Scientist: The target is a BrnT family toxin, or possibly one domain of it: MSHLTFDWDPRKDASNRKKHDVSFNEAKTAFTDEFGRLIADPDHSTDEDRFILLGTSIHSRLLVVCHCVRDGETIRIISARKADKQERKTYEGYRYA

The starting binder is a nanobody: EVQLVESGGGLVQPGGSLRLSCVGSGRRVLIFSAGWYRQAPGQEPEFLARIGFLGGANYADSVKGRFTISRDLAKSTVYLQMDYLKPEDTAVYYCNAEVYYEADDAWGQGTQVTVSS

Backbone model:
Amino acid sequence: MSHLTFDWDPRKDASNRKKHDVSFNEAKTAFTDEFGRLIADPDHSTDEDRFILLGTSIHSRLLVVCHCVRDGETIRIISARKADKQERKTYEGYRYA
Amino acid sequence: EVQLVESGGGLVQPGGSLRLSCVGSGRRVLIFSAGWYRQAPGQEPEFLARIGFLGGANYADSVKGRFTISRDLAKSTVYLQMDYLKPEDTAVYYCNAEVYYEADDAWGQGTQVTVSS
Repeated sequence: MSHLTFDWDPRKDASNRKKHDVSFNEAKTAFTDEFGRLIADPDHSTDEDRFILLGTSIHSRLLVVCHCVRDGETIRIISARKADKQERKTYEGYRYA
Repeated sequence: EVQLVESGGGLVQPGGSLRLSCVGSGRRVLIFSAGWYRQAPGQEPEFLARIGFLGGANYADSVKGRFTISRDLAKSTVYLQMDYLKPEDTAVYYCNAEVYYEADDAWGQGTQVTVSS
């Protein structure tokens, strides 16, 4: 039946790697984190499909992954960066709780 | 609001198996992550297992090797396969999920599992 897929704009991936030192392939792996937290994107007042994943990649980096959901079947990665100190505290609070 | 509905509980003999299901109820639901917990009378809730969006799983030591969490994204369903059940596994089992488009985690109402001769 339906299978979940991931996609992204390759130009945004290249720009993100240059700007943040995070590839979207690595960002995708953060979705394997069973302790990952899903946060609504506060900057999405007119775009209800944007979300933030706060999750650990296979390279053991805690990432903030902005993404959207299309038709319940596709996750589009928009940007990704390493979490800051406050975001890490949030992640550790969720994981402990 | 999304509701989670557990099923598959019941009475089983020691050494038996059960498979619990947790299905998202409401408008089309996309479960991001989910977990199973249980609570026996007079006890604190106990974490059992959790599964991420792409299937990474973690288990409590008490059930590792006997319980398996899995999911079917197309059906918005999360499963807990419980093998080699013991009387100590008797409890109400709850699922919890982080769901897209929902601000708070969703919880099920619980399903009773009783392991008795």

Numbering runs sequentially along each chain, with no antibody scheme. What is the site like?

Colleague: It is largely hydrophobic. The target offers helical F31 and T32, a loop from D33 to G36, strand residues including F6, R37, L38, F51, L53, H67, V69 and I75, and L4 near the N-terminus. The nanobody meets it with all three CDRs and a little framework. Every structure and every change in binding here comes from computation, with nothing measured.

Scientist: Call the best design so far the template. The first round is F53W, in CDR2. Is it predicted to bind worse than the template?

Colleague: Yes, worse. The binder's F53 lies against the target's L4, F6, F31 and I75, and forms a backbone hydrogen bond with F31. With tryptophan there is no reliable pose. The larger ring may not fit that hydrophobic patch.

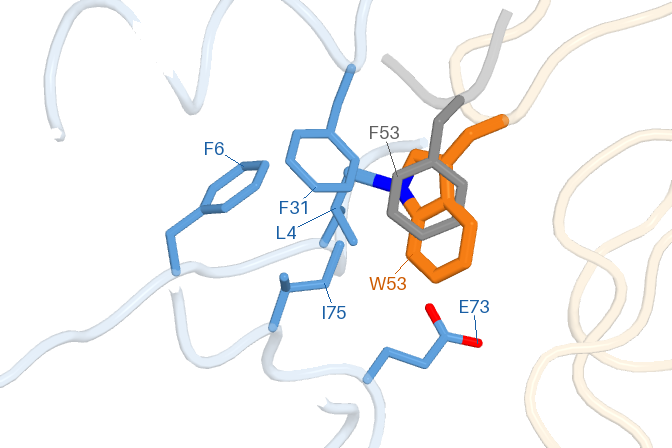
F53W beside target L4, F6, F31 and I75, with the old side chain gray, the new one orange and target residues blue. Throughout, dashed lines are the polar contacts of just the one model drawn; some don't hold up in repeat predictions, and the text doesn't count them.

Scientist: Give me a verdict on L54F, next door: tighter, looser or the same?

Colleague: Looser, by the prediction. The binder's L54 touches the target's F6, F31 and T32, and its backbone also hydrogen-bonds to that of F31. The variant cannot be placed with confidence. Phenylalanine is hydrophobic too, so I suspect size or shape.

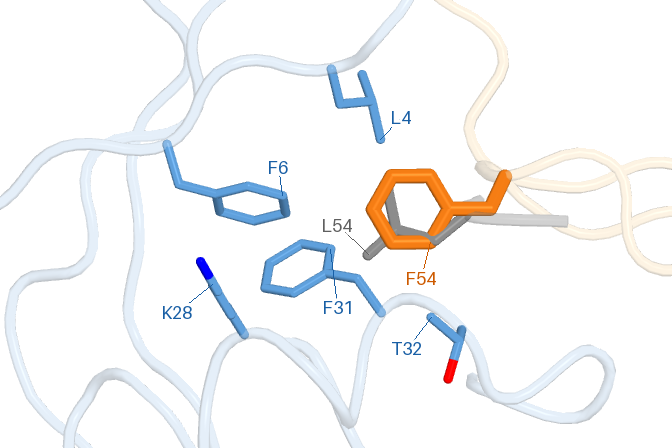
L54F among target L4, F6, K28, F31 and T32.

Scientist: Suppose I only have budget for variants expected to improve binding. Does L54P/E98K qualify?

Colleague: It doesn't; predicted binding goes down, and the pose is uncertain. Proline has no backbone NH, which could upset the pairing with target F31. In CDR3, E98 sits against the target's R37 and hydrogen-bonds to the backbone of L38, so lysine would bring like charges together. Either swap could be responsible.

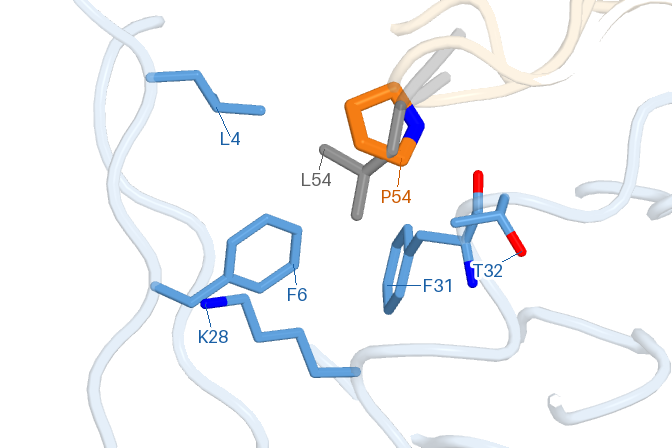
L54P laid onto the earlier pose, near target F6, F31 and T32.

Scientist: How would you characterise the effect of L54Y/Y100F on the bound state?

Colleague: It is predicted to be strongly destabilised, with no dependable pose. Tyrosine adds bulk at 54. The binder's Y100, in CDR3, rests on the target's L38, F51, H67 and V69 and hydrogen-bonds to H67, and phenylalanine lacks the hydroxyl for that. This round cannot separate the two effects.

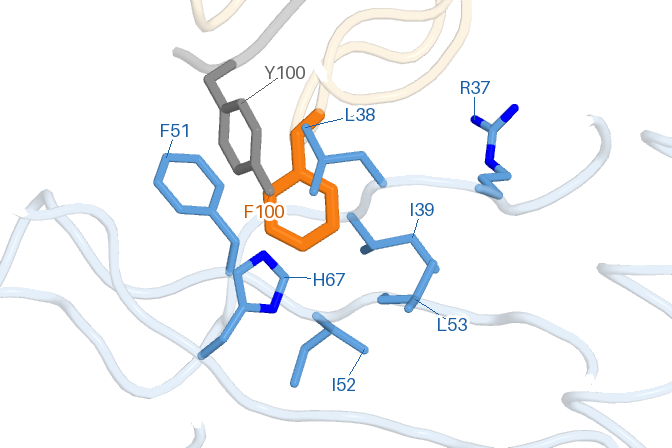
Y100F laid onto the earlier pose, near target L38, F51, L53 and H67.

Scientist: Is L30H/Y100L/Y101F a worse binder than the template?

Colleague: Yes, far worse in the prediction, and its position is unresolved. The binder's L30, in CDR1, touches target V69, and Y101, in CDR3, touches target F51. Histidine makes the first contact more polar, while both tyrosines lose their hydroxyls and Y100 loses its ring. The blame cannot be divided.

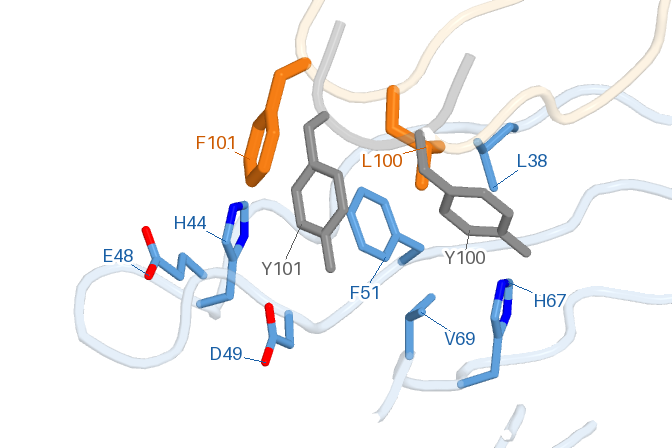
Y100L and Y101F laid onto the earlier pose, near target L38, F51, H67 and V69.

Scientist: Tighter, looser or unchanged for G52P/Y100K?

Colleague: Predicted looser, again without a trustworthy pose. The binder's G52, in CDR2, only grazes the target's F31, D33 and E34. Proline might distort the backbone there, and lysine would put a charge into the mostly hydrophobic surroundings of Y100.

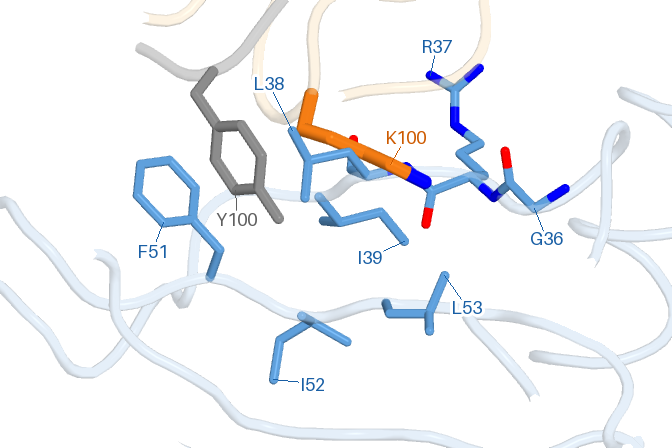
Y100K laid onto the earlier pose, near target R37, L38, F51 and L53.

Scientist: Does Y100F alone make the cut as an improvement?

Colleague: It doesn't; computed binding drops sharply and no clear pose emerges. The ring that lay on the target's L38, F51 and V69 is still present, and only the hydroxyl is gone. I infer that the hydrogen bond to target H67 is important.

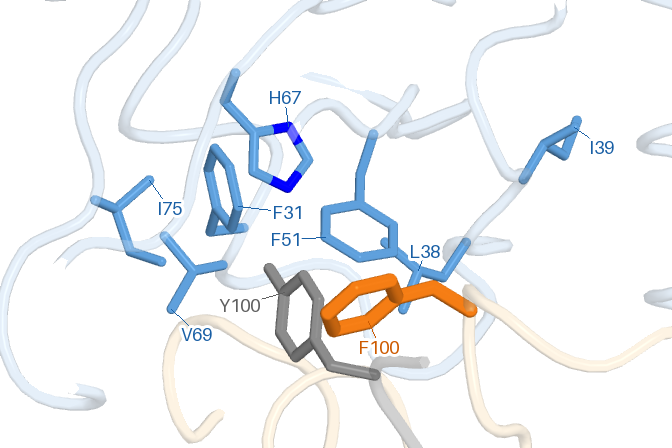
Y100F laid onto the earlier pose, near target L38, F51, H67 and V69.

Scientist: What does G52A do to the bound state?

Colleague: It is predicted to stabilise it, so this becomes the template. Where glycine hardly reached the target, alanine settles against its T32 and E34. The methyl group probably fills a small gap and may steady CDR2. Elsewhere, the binder's R28 gains a salt bridge with target D49.

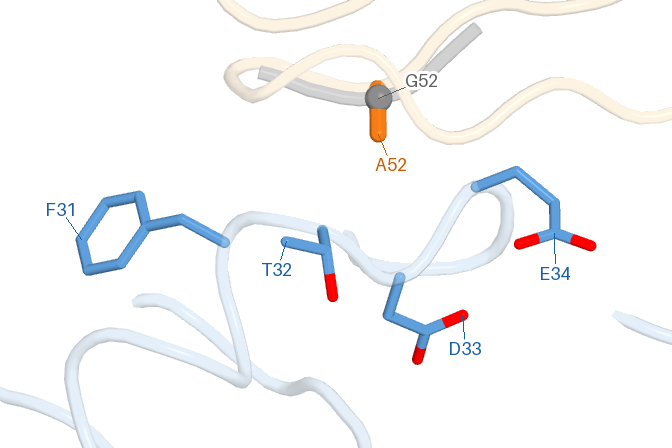
G52A beside target F31, T32, D33 and E34.

Scientist: Does F32W/A57K bind worse than this new template?

Colleague: Yes, the prediction is much worse, with no convincing pose. The binder's F32, in CDR1, covers the target's F31, G36, R37, L38 and L53, where tryptophan could be too big. A57, in CDR2, just brushes target E34. Lysine might seem a good partner for that acid, but its own effect is unknown.

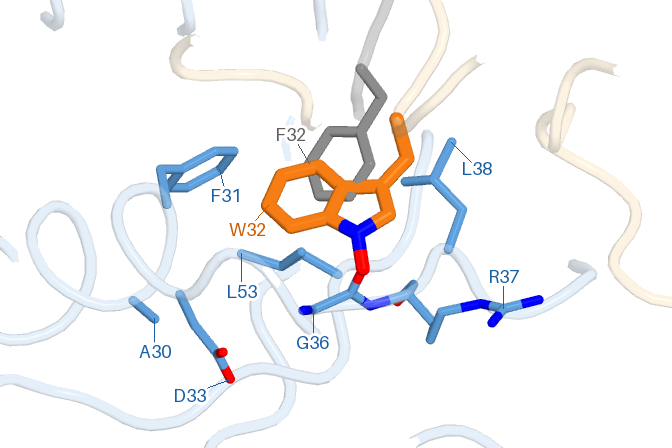
F32W near target F31, G36, R37, L38 and L53.

Scientist: Your verdict on A52G/N58V?

Colleague: Looser, as modelled. Valine at 58, in CDR2, touches the target's E34 and F35 as asparagine did. Glycine at 52 gives up target T32 and scarcely reaches E34. The binder's F53 also leaves target F6, and its L54 loses the backbone bond to target F31. That fits alanine supporting the loop, though valine may contribute to the loss.

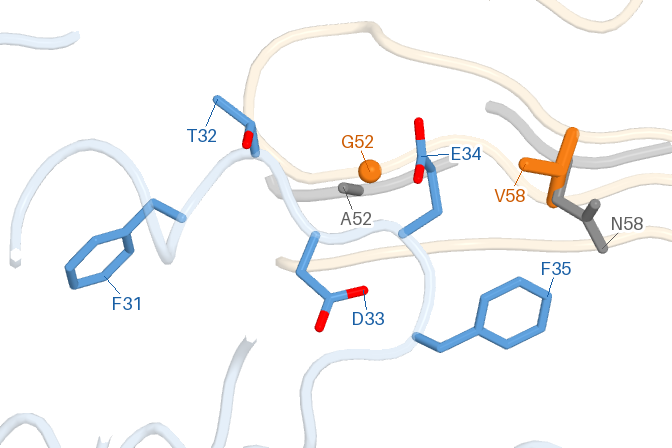
N58V and A52G near target T32, E34 and F35.

Scientist: Would F32M earn a place in the budget?

Colleague: No; predicted binding falls steeply, and the variant has no well-defined pose. Methionine is hydrophobic but more flexible than the ring that covered the target's F31, L38 and L53. It suits this template poorly, and the contacts don't show why.

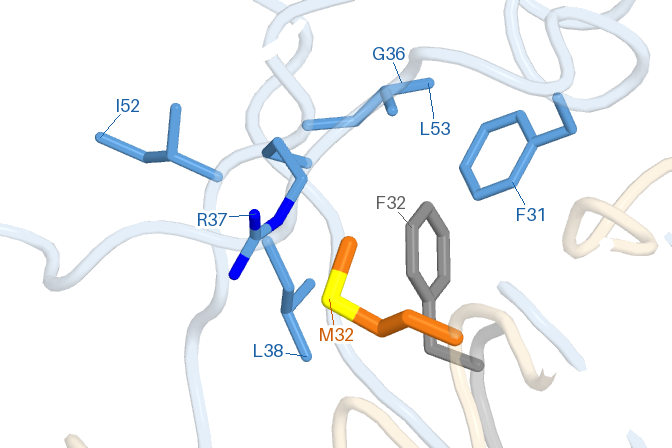
F32M laid onto the earlier pose, near target F31, G36, R37, L38 and L53.

Scientist: And the impact of E98Q on the bound state?

Colleague: It is stabilised in the prediction, and the swap carries forward. In the template, E98 forms a salt bridge with target R37 and a hydrogen bond to the L38 backbone. Glutamine keeps the L38 bond, hydrogen-bonds to R37 and adds a bond to the G36 backbone. An amide can both donate and accept, which may suit this exposed backbone better than a charge does.

The binder's R50 also gains a hydrogen bond to the target's E34 backbone and contact with F35, and its F53 regains the backbone bond to target F31. Its F32, though, slips off target G36 and R37.

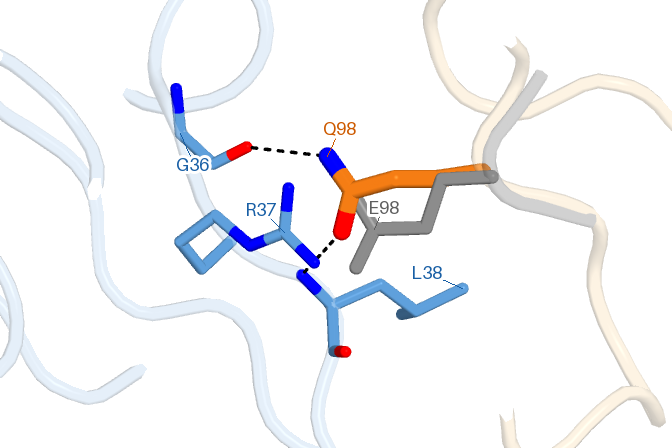
E98Q beside target G36, R37 and L38.

Scientist: Is F32N worse than that template?

Colleague: Yes, it is predicted to be worse. Phenylalanine touches the target's F31, L38 and L53, whereas the small, polar asparagine reaches only L38. The binder's Q98 picks up contact with L38 but loses its hydrogen bonds to target G36 and R37. The reduced hydrophobic cover is a plausible cost.

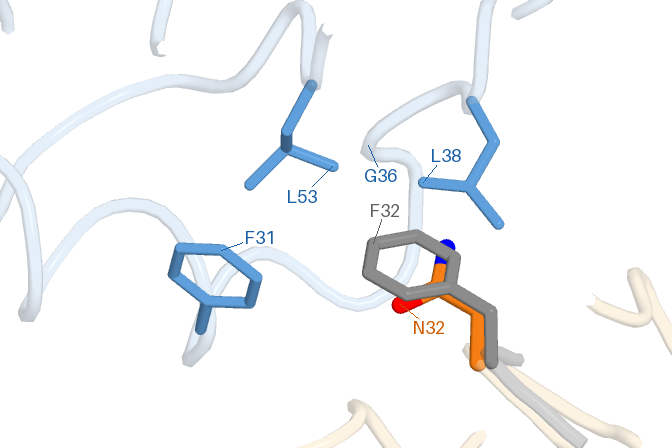
F32N near target F31, G36, L38 and L53.

Scientist: Then F32N/F53L/N58A: tighter, looser or the same?

Colleague: Predicted tighter, and all three swaps enter the template. The binder's N32 again touches only target L38. Leucine at 53 keeps the target's L4 and F31 but loses I75 and the backbone bond. Alanine at 58 stays against the target's E34 and F35, hydrogen-bonding to E34 through its own backbone. Q98 gains contact with target L38 and loses its bond to R37.

Those contacts don't explain the gain. Since F32N alone is unfavorable, F53L, N58A or the combination presumably more than compensates.

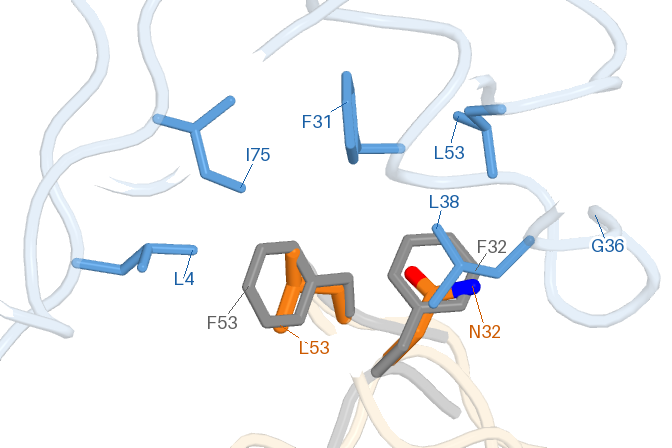
F53L and F32N near target L4, F31, L38, L53 and I75.

Scientist: Does D105Q, in CDR3, qualify as an improvement?

Colleague: It doesn't; predicted binding is about flat, so D105 stays. The aspartate forms a salt bridge with target R37, while glutamine finds no lasting contact. The bridge from the binder's R28 to target D49 goes too. Meanwhile the binder's A57 gains a backbone hydrogen bond to target E34, its Y100 reaches target I75, and its A103 reaches target A40. Gains and losses may cancel.

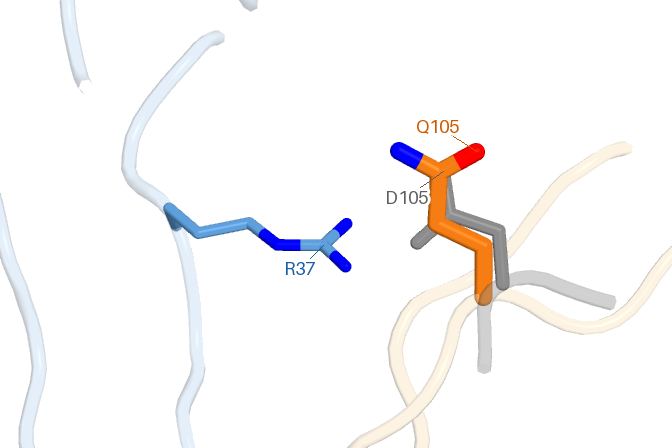
D105Q beside target R37.

Scientist: How does the bound state respond to L54T/Y100L?

Colleague: It is predicted to be greatly destabilised, and no credible pose remains. Threonine is shorter and more polar than the leucine lying on the target's F6, K28, F31 and T32. Leucine at 100 cannot make tyrosine's hydrogen bond to target H67. Both changes could hurt.

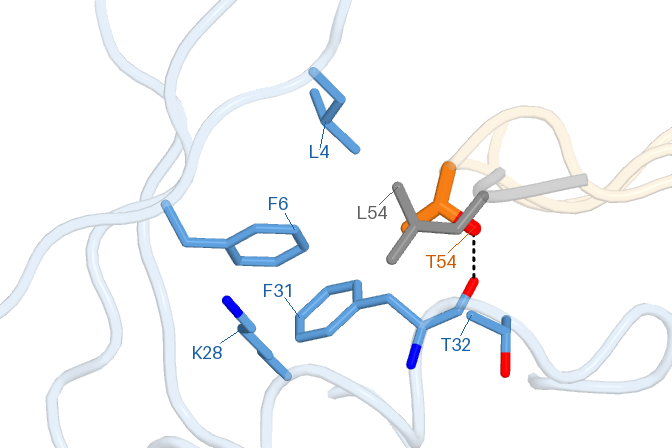
L54T near target L4, F6, K28, F31 and T32.

Scientist: Is N32M/G56T worse at binding than the template?

Colleague: No, it is predicted to be better, and both swaps are kept. Methionine extends the contact at 32 from the target's L38 alone to G36, R37 and L53 as well. In CDR2, G56 hardly meets the target's T32 and E34, but threonine rests on T32 and hydrogen-bonds to its backbone. The binder's L53 reaches target I75 and its A57 gains a backbone bond to target E34, while its Q98 no longer packs against target L38.

Neither swap is isolated here. Methionine at 32 fared very badly in an earlier template, so its value seems to depend on the rest of the binder.

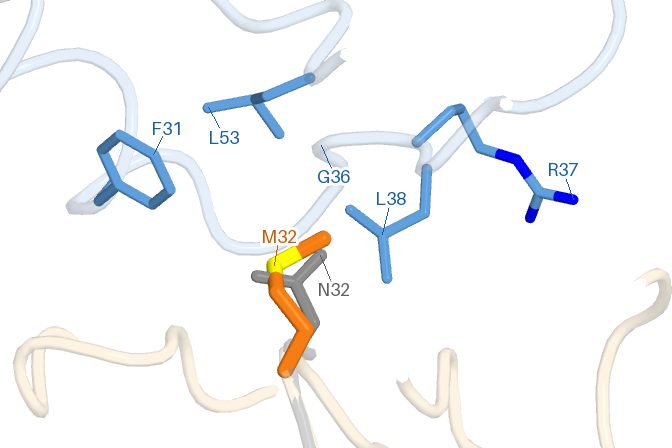
N32M near target F31, G36, R37, L38 and L53.

Scientist: Which design comes out best overall?

Colleague: That one, which differs from the start by F32M/G52A/F53L/G56T/N58A/E98Q. It is predicted to bind far better than the start, with a confidently modelled interface: EVQLVESGGGLVQPGGSLRLSCVGSGRRVLIMSAGWYRQAPGQEPEFLARIALLGTAAYADSVKGRFTISRDLAKSTVYLQMDYLKPEDTAVYYCNAQVYYEADDAWGQGTQVTVSS

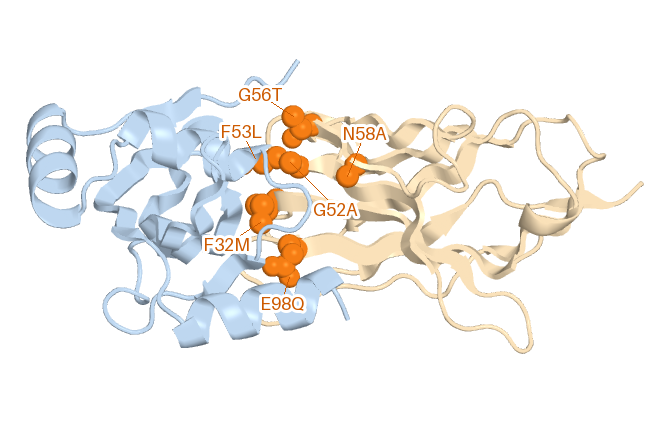
The final complex, with the target pale blue, the binder pale orange and side chains that differ from the start as orange spheres.

Scientist: So what does this target want from a binder?

Colleague: The predictions favor tyrosine at binder position 100, with its ring on the target's L38, F51 and V69 and its hydroxyl available to H67. They favor leucine at 54, against the target's F6, F31 and T32, with the backbone paired to F31. Every variant that changes either position fares worse, although most carry other swaps too.

At binder position 53, leucine or phenylalanine suits the target's L4, F31 and I75. Along the target's T32 to F35, small side chains are favored: alanine at 52 and, with support only from combined swaps, threonine at 56 and alanine at 58. Glutamine is preferred at 98, facing the target's R37 and the L38 backbone. The best design has a hydrophobic residue at 32, over the target's L38 and L53, but the choice there depends on context.

The predictions argue against tryptophan at 53, an aromatic ring at 54 and losing the hydroxyl at 100. Variants that introduce proline or lysine at the interface also fare poorly, though neither is tried alone. Salt bridges to target R37 appear less important than close fit and well-placed hydrogen bonds.